# Side-chain swaps in a nanobody against a sigma factor

The target is a sigma-70 family RNA polymerase sigma factor from Bacteroidota.

Target sequence: MNRNEYNLSVDKFSDDVFRFIYKTCHNKELAEDIIQDAYMVLWEHVGEITFEKAKAFLFTTSYHKMIDIFRREKRNKDIENINPEYYLSGTQSPDLQDILEFALNKLSPVQKTVILLRDYENYSYQEIADITHLSESQVKVYIFRARNSMKEFIRKPDLIV

Starting nanobody, numbered sequentially along the chain: AVQLQASGGGFVQPGGSLRLSCAASGFTISGYIMGWFRQAPGKEREFVSLIIVTLGITYYEDSVKGRFTISRDNSKNTVYLQMNSLRAEDTATYYCAAVRLFLSSSGEAGYAYWGQGTQVTVSS

A model of the two together, with the target as the first chain:
């Protein structure tokens, strides 16, 4: 794509890519660093990438940078997230969105990524497979497991219709 | 453009049934919490039911629990409200609404989309 198309991709896709990274990592500064790096990589390949493929390229690049960071962090720290007793104790009735965010944060990075790409960003299974370098069958399994895990973390049983 | 089209309202006798439909366009319902609200003349809009679409988890106002069932059909990008054992107090304009799933507690407020209402009238 040309320089004008590159600038349009910044205006059009930056918020979507940032929101995806931030929802996955919960770190504003890290998300800003990852998207900045992703746009630098897009510019290095600007002659090879069409505008129609720019969004997918940014998501793919950002996903892999984020996963690499999670693998390093997983080796270096205990996982200490939100205290489940705070949400389960009943000292306050948390908002439904807070309960869902808690459940999302209990998922593995890959599970969180595929459910966000599928259910929040509305990518097809094949598009998610291309982004994550998984097979379409693996994507379906990860999404199924992610949804089941989220149901298990939610305090009230659901009614399946 | 984002649109929610509510339909299926009408006149029904007490004890009767109706099925409301909410067809969404401009977004995919799987990324949303979909809900039904109602407003009687001169009253505030009231929550009726919601579904967390991707999980199939449902919630109901106490007065409709056991009589109303919310469901979804992702292939039609539509949610439904099956209303059974209807009573005069169920008479209202029914609205469907959508709120984006996984809102940050610290970030941008999610946005709610509201459909045009469909009238439900329960009378002898």
């Amino acid at each position: 794509m040309n320089r004008n198309e590159y600038n349009l991709s910044v205006d059009k896709f930056s918020d979507d890519v940032f929101r995806f990274i931030y929802k996955t990592c919960h770190n504003k500064e890290l998300a800003e660093d990852i998207i900045q790096d992703a746009y630098m990589v897009l510019w290095e390949h600007v002659g090879e990438i069409t505008f129609e493929k720019a969004k997918a390229f940014l998501f793919t690049t950002s996903y892999h940078k984020m996963i690499d960071i999670f693998r390093r962090e997983k080796r270096n720290k205990d996982i200490e997230n939100i205290n489940p007793e705070y949400y389960l104790s009943g000292t306050q009735s948390p908002d439904l969105q807070d309960i869902l965010e808690f459940a999302l944060n209990k998922l593995s990075p890959v599970q969180k990524t595929v459910i966000l790409l599928r259910d929040y960003e509305n990518y097809s299974y094949q598009e998610i497979a291309d982004i994550t370098h998984l097979s379409e069958s693996q994507v379906k399994v990860y999404i199924f497991r992610a949804r089941n895990s989220m149901k298990e973390f939610i305090r009230k049983p659901d009614l399946i219709v | 453009a984002v649109q929610l089209q509510a339909s299926g309202g009408g006149f029904v006798q007490p004890g009767g049934s109706l099925r409301l439909s909410c067809a969404a366009s401009g977004f995919t319902i799987s990324g949303y919490i979909m809900g039904w609200f109602r407003q009687a003349p001169g009253k505030e809009r009231e929550f009726v039911s919601l579904i967390i679409v991707t999980l199939g988890i449902t919630y109901y106002e106490d007065s409709v629990k056991g009589r109303f069932t919310i469901s979804r059909d992702n292939s039609k990008n539509t949610v439904y409200l099956q209303m059974n054992s209807l009573r005069a107090e169920d008479t209202a304009t029914y609205y469907c609404a959508a709120v984006r799933l996984f809102l940050s507690s610290s970030g941008e407020a999610g946005y709610a989309y509201w459909g045009q209402g469909t009238q439900v009238t329960v009378s002898s």

Every structure and binding outcome here is computed rather than measured.

## T54D/G56N

In the binder's CDR2 loop, T54 hydrogen-bonds to target D119 and R147, while G56 has no lasting contact. Would you expect T54D/G56N to help engagement?

No, it should hinder it. The mutant has no reliable modelled placement, perhaps because the new aspartate repels target D119.

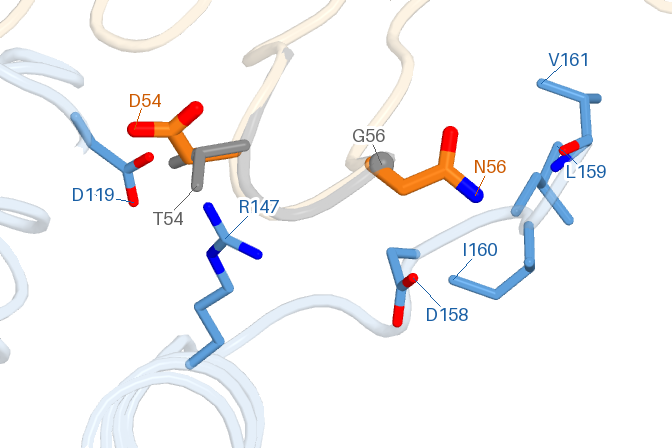
T54D/G56N overlaid on the earlier pose near target D119 and R147, with old side chains gray, new ones orange and target residues blue. These views use one predicted model apiece and draw its polar contacts as dashes; the text goes by what most predictions agree on, which may be fewer bonds.

## R100E/L103Y

In CDR3, R100 hydrogen-bonds to target Q97 and Y120, and L103 rests against that same glutamine. Where does R100E/L103Y stand against the current lead, still the starting design?

Behind it in predicted binding, with no dependable pose. A glutamate near target E121 may be unwelcome, though the bulky tyrosine could also contribute.

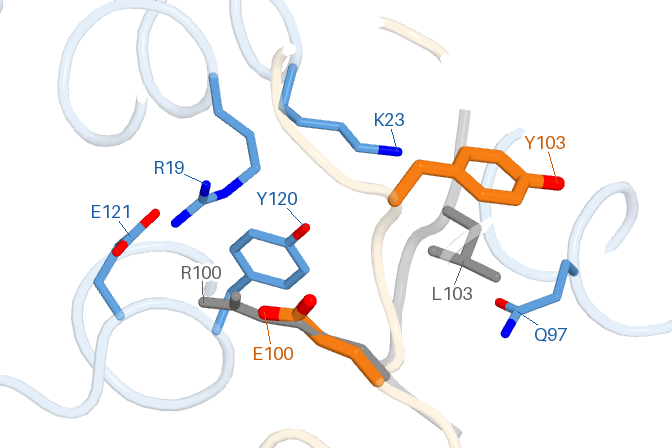
R100E/L103Y overlaid on the earlier pose, with target Q97, Y120 and E121.

## S30K/I33V

In CDR1, S30 grazes target R118 and D119, and I33 brushes target L96, Q97 and L100. Is S30K/I33V a stronger binder?

No, it is predicted to be weaker. Its placement is uncertain, and such light contacts do not explain the loss.

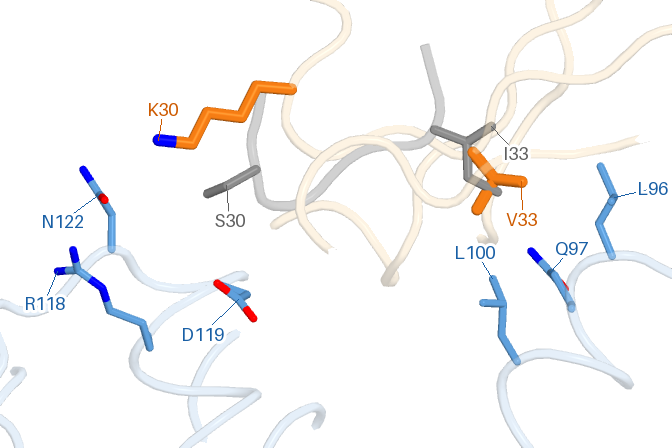
S30K/I33V with target L96, Q97, L100, R118 and D119.

## L50Y/I52L

CDR2 residues L50 and I52 both meet target L96, and I52 also reaches target L100. Should L50Y/I52L help the binder engage?

No, engagement is expected to suffer, and no clear binding mode emerges. This greasy patch may be sensitive to side-chain shape.

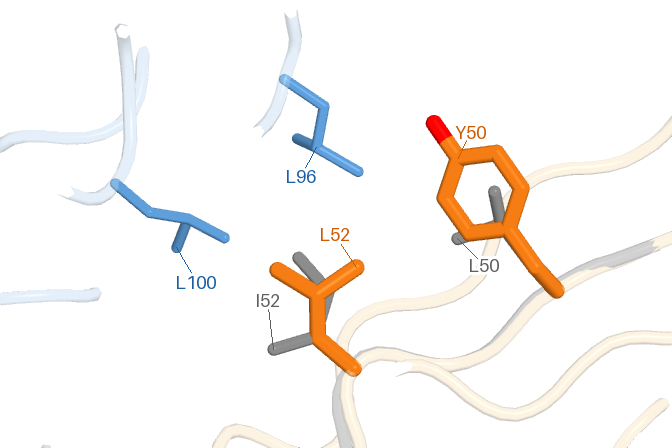
L50Y/I52L overlaid on the earlier pose, with target L96 and L100.

## G56I/R100W

Binder G56 has no regular partner, whereas R100 lies against target Y120 and bonds to its backbone. Where does G56I/R100W stand?

Behind the current lead in the predictions, without a settled pose. Tryptophan may not reproduce arginine's polar contacts, or CDR2 may need glycine's flexibility.

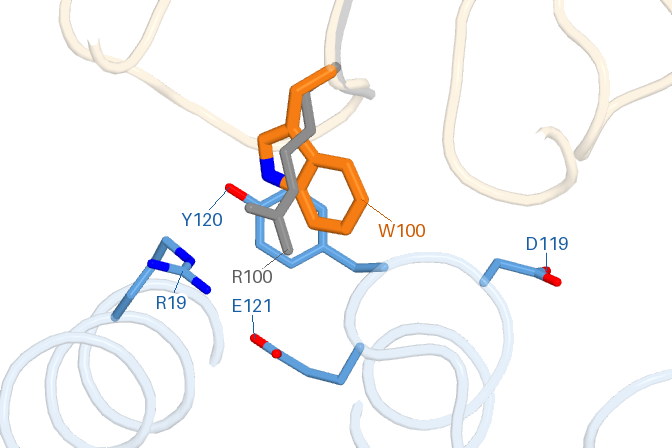
R100W overlaid on the earlier pose, with target R19, Y120 and E121.

## L103D

In CDR3, L103 leans on target Q97. Does L103D make a stronger binder?

Yes, far stronger by prediction, and it becomes the current lead. D103 forms a salt bridge with target K23, touches and hydrogen-bonds to target Y120, and makes a backbone hydrogen bond with target Q97. The site probably rewards a carboxylate because it offers polar partners that leucine cannot use.

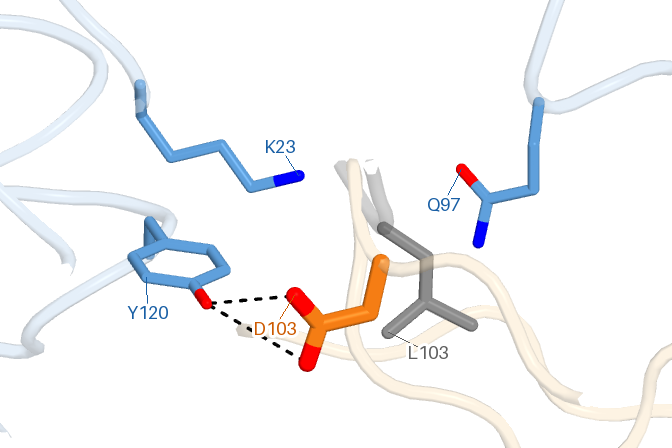
L103D with target K23, Q97 and Y120.

## Y59V

In the current lead, CDR2's Y59 hydrogen-bonds to the backbone of target R155 and lies against K156 and P157 beside it. Would you expect Y59V to help?

No, predicted engagement seems unaffected, and the swap is not kept. Valine touches target L159 instead, suggesting that the tyrosine's contacts are replaceable.

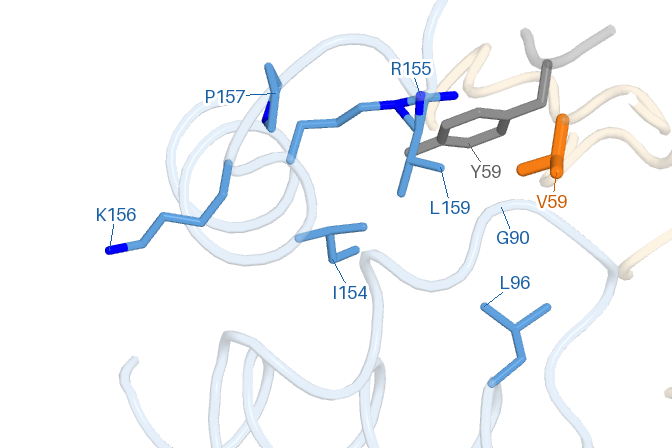
Y59V with target R155, K156, P157 and L159.

## Y59F/R100Y

Binder Y59 bonds to the target's backbone at R155, and binder R100 now also has a salt bridge with target E121. Where does Y59F/R100Y place?

Far behind in predicted binding, with no trustworthy pose. Since position 59 tolerates valine, losing the arginine is the likelier cause, though neither swap is tested alone.

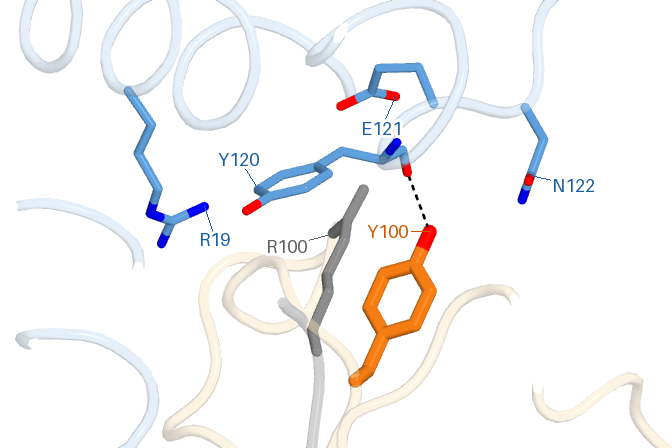
R100Y with target R19, Y120, E121 and N122.

## S30F/R100H

Binder S30 skims target D119 and N122, while R100 holds target Q97, Y120 and E121. Is S30F/R100H a stronger binder?

No, it is predicted to be much weaker and cannot be placed reliably. Histidine, shorter and mostly neutral, probably cannot keep the salt bridge, and phenylalanine may suit its polar surroundings poorly.

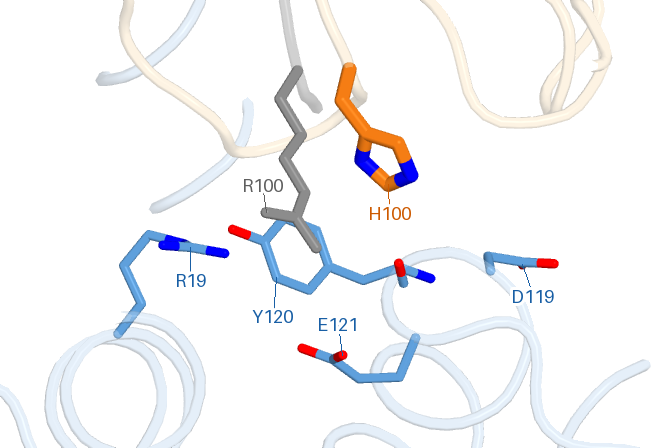
R100H with target R19, D119, Y120 and E121.

## T54A/A109R

Binder T54 hydrogen-bonds to target D119 and R147, while A109 in CDR3 has no consistent contact. Should T54A/A109R help engagement?

Yes, it should, and both swaps carry forward. A54 gives up the hydrogen bonds but still touches target D119, and R109 finds no steady partner. Elsewhere, binder Y59 gains contact with target L159 and a bond to the backbone of target I154, while binder L101 meets target L100. A smaller residue at 54 may let the loops settle better, but neither swap can take sole credit.

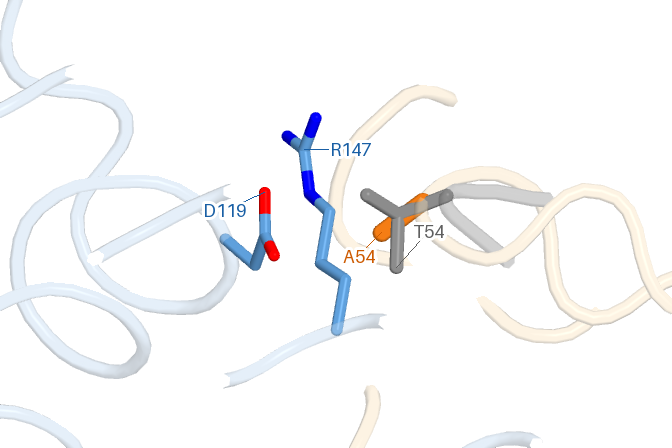
T54A with target D119 and R147.

## L55I/L101D

CDR2's L55 nestles against R147, M150 and K151 on a target helix, and CDR3's L101 touches target L100. Where does L55I/L101D stand against the current lead?

Far behind, as computed, with its pose unresolved. Putting a charge against leucine is probably costly, and isoleucine's different branching may fit the helix poorly.

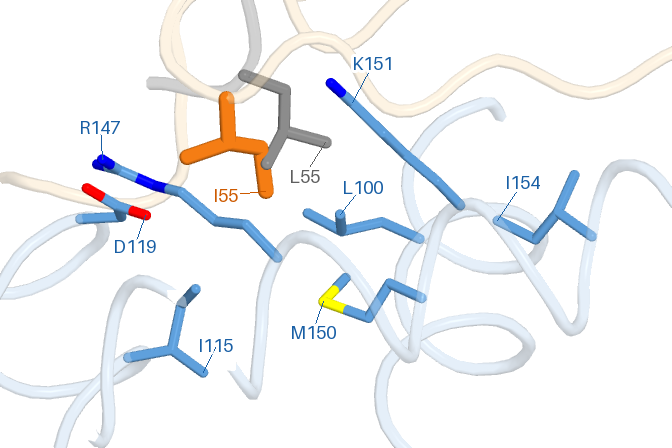
L55I with target R147, M150, K151 and I154.

## S30R/R100K

Binder S30 only grazes target D119 and N122, while R100 pairs with target E121. Does S30R/R100K bind more strongly?

Yes, it is predicted to, and it becomes the current lead. R30 forms a salt bridge with target D119 and hydrogen-bonds to target N122 and the R118 backbone, despite the nearby positive charges of target R118 and R147. K100 keeps the bonds to target Q97 and Y120 but loses the salt bridge. Binder T28 gains a bond to target N122, while framework F47 leaves target V161. The new network around R30 plausibly outweighs the losses.

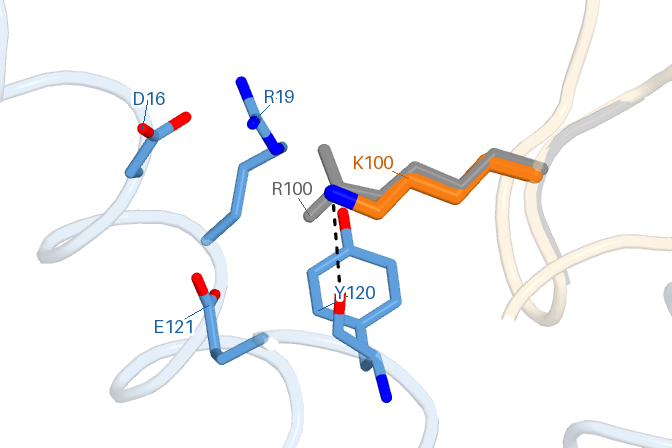
R100K with target D16, R19, Y120 and E121.

## I33M/F102L

Binder I33 touches target L96, and CDR3's F102 sits among target K23, L100, L104, L116, Y120 and M150. Would you expect I33M/F102L to help?

No, it should hinder engagement severely, and no credible pose appears. Leucine may underfill this largely hydrophobic pocket, though the methionine could share the blame.

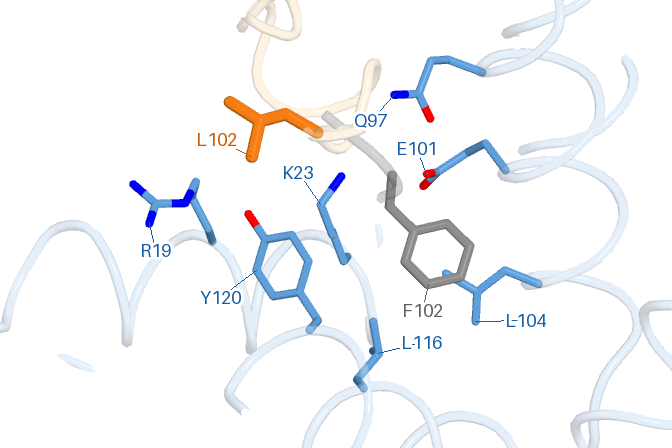
F102L overlaid on the earlier pose, with target K23, L104, L116 and Y120.

## I33K/K100D

Binder I33 rests on target L96, and K100 bonds to target Q97 and Y120. Where does I33K/K100D land?

Far behind the current lead in predicted binding, with no secure placement. Lysine beside a leucine and aspartate near target E121 are both plausible liabilities.

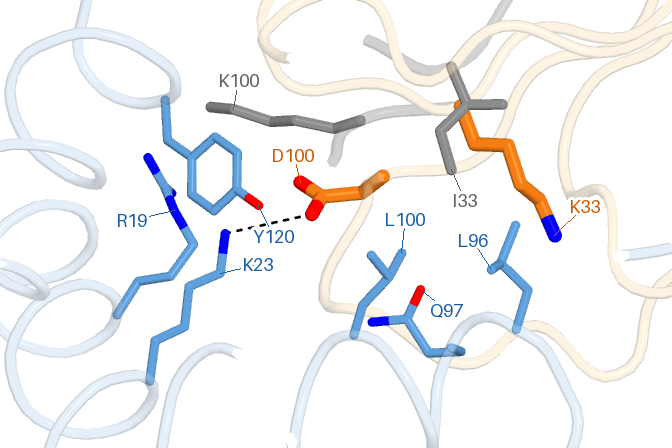
I33K/K100D with target R19, L96, Q97 and Y120.

## G31T/K100R

CDR1's G31 makes only glancing contact with target D119, while binder K100 lies along target Y120. Is G31T/K100R a stronger binder?

Yes, it is modelled as stronger, and both swaps are kept. T31 contacts target D119, Y120 and N122, and R100 restores the salt bridge to target E121, although binder D103 loses its bridge to target K23. Added packing and the recovered charge pair may both contribute.

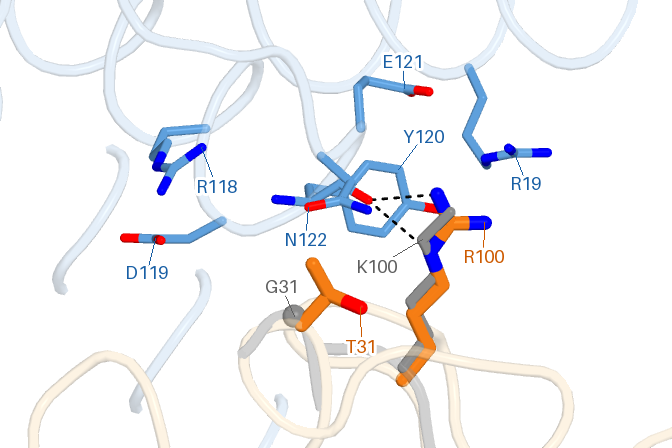
G31T/K100R with target D119, Y120, E121 and N122.

## A54R/F102L

Binder A54 sits against target D119, and F102 fills the pocket lined by target L104 and L116. Should A54R/F102L help engagement?

No, it is expected to hurt badly, leaving the pose uncertain. Arginine may crowd the space around position 54, while leucine again removes the aromatic ring.

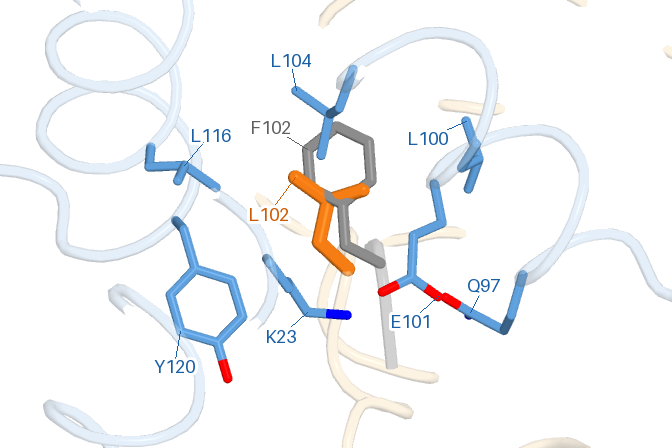
F102L with target K23, L100, L104, L116 and Y120.

## F102V

Besides filling its pocket, binder F102 makes backbone hydrogen bonds with target K23 and Q97. Where does F102V alone stand?

Behind the current lead in predicted binding. The pose shifts, leaving V102 against target R19 and Y120. Binder L101 picks up target D119 and Y120, but binder T31 loses that tyrosine, and R100 loses its bonds to target Q97 and Y120. Valine seems too small to anchor the loop in the pocket.

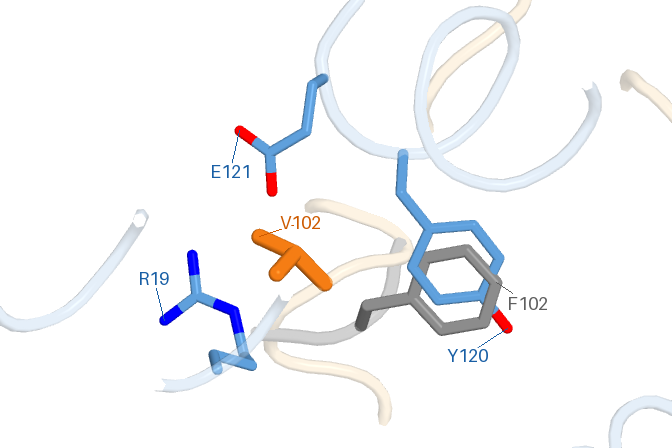
F102V with target R19, Y120 and E121, the old binder overlaid on the new pose.

## What the target wants

The best design overall carries S30R/G31T/T54A/L103D/A109R. It is predicted to bind far better than the start, with a confidently modelled interface.

Final sequence: AVQLQASGGGFVQPGGSLRLSCAASGFTIRTYIMGWFRQAPGKEREFVSLIIVALGITYYEDSVKGRFTISRDNSKNTVYLQMNSLRAEDTATYYCAAVRLFDSSSGERGYAYWGQGTQVTVSS

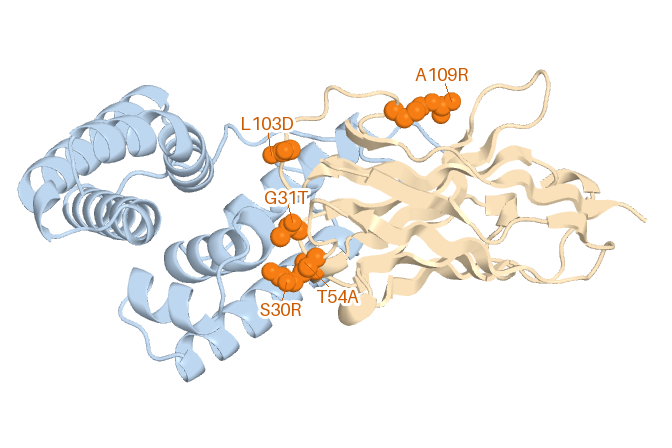
The final complex, with the target pale blue, the binder pale orange and side chains that differ from the start as orange spheres.

The predictions favor a CDR3 with phenylalanine at 102 in the hydrophobic pocket, aspartate at 103 bonding to target Y120, and a long positive side chain at 100, where arginine also reaches target E121. Single swaps support the choices at 102 and 103, while the case for 100 rests on paired swaps.

Paired swaps also point to arginine at 30, threonine at 31 and a small residue at 54, all gathered around target D119. Binder L50, I52, L55 and I57 supply hydrophobic contact with the target's helices, and position 59 tolerates valine.

The predictions argue against shrinking binder F102. More tentatively, they disfavor acidic or aromatic residues at 100, charges at 33, 54 or 101, and reshaping the aliphatic side chains of CDR2.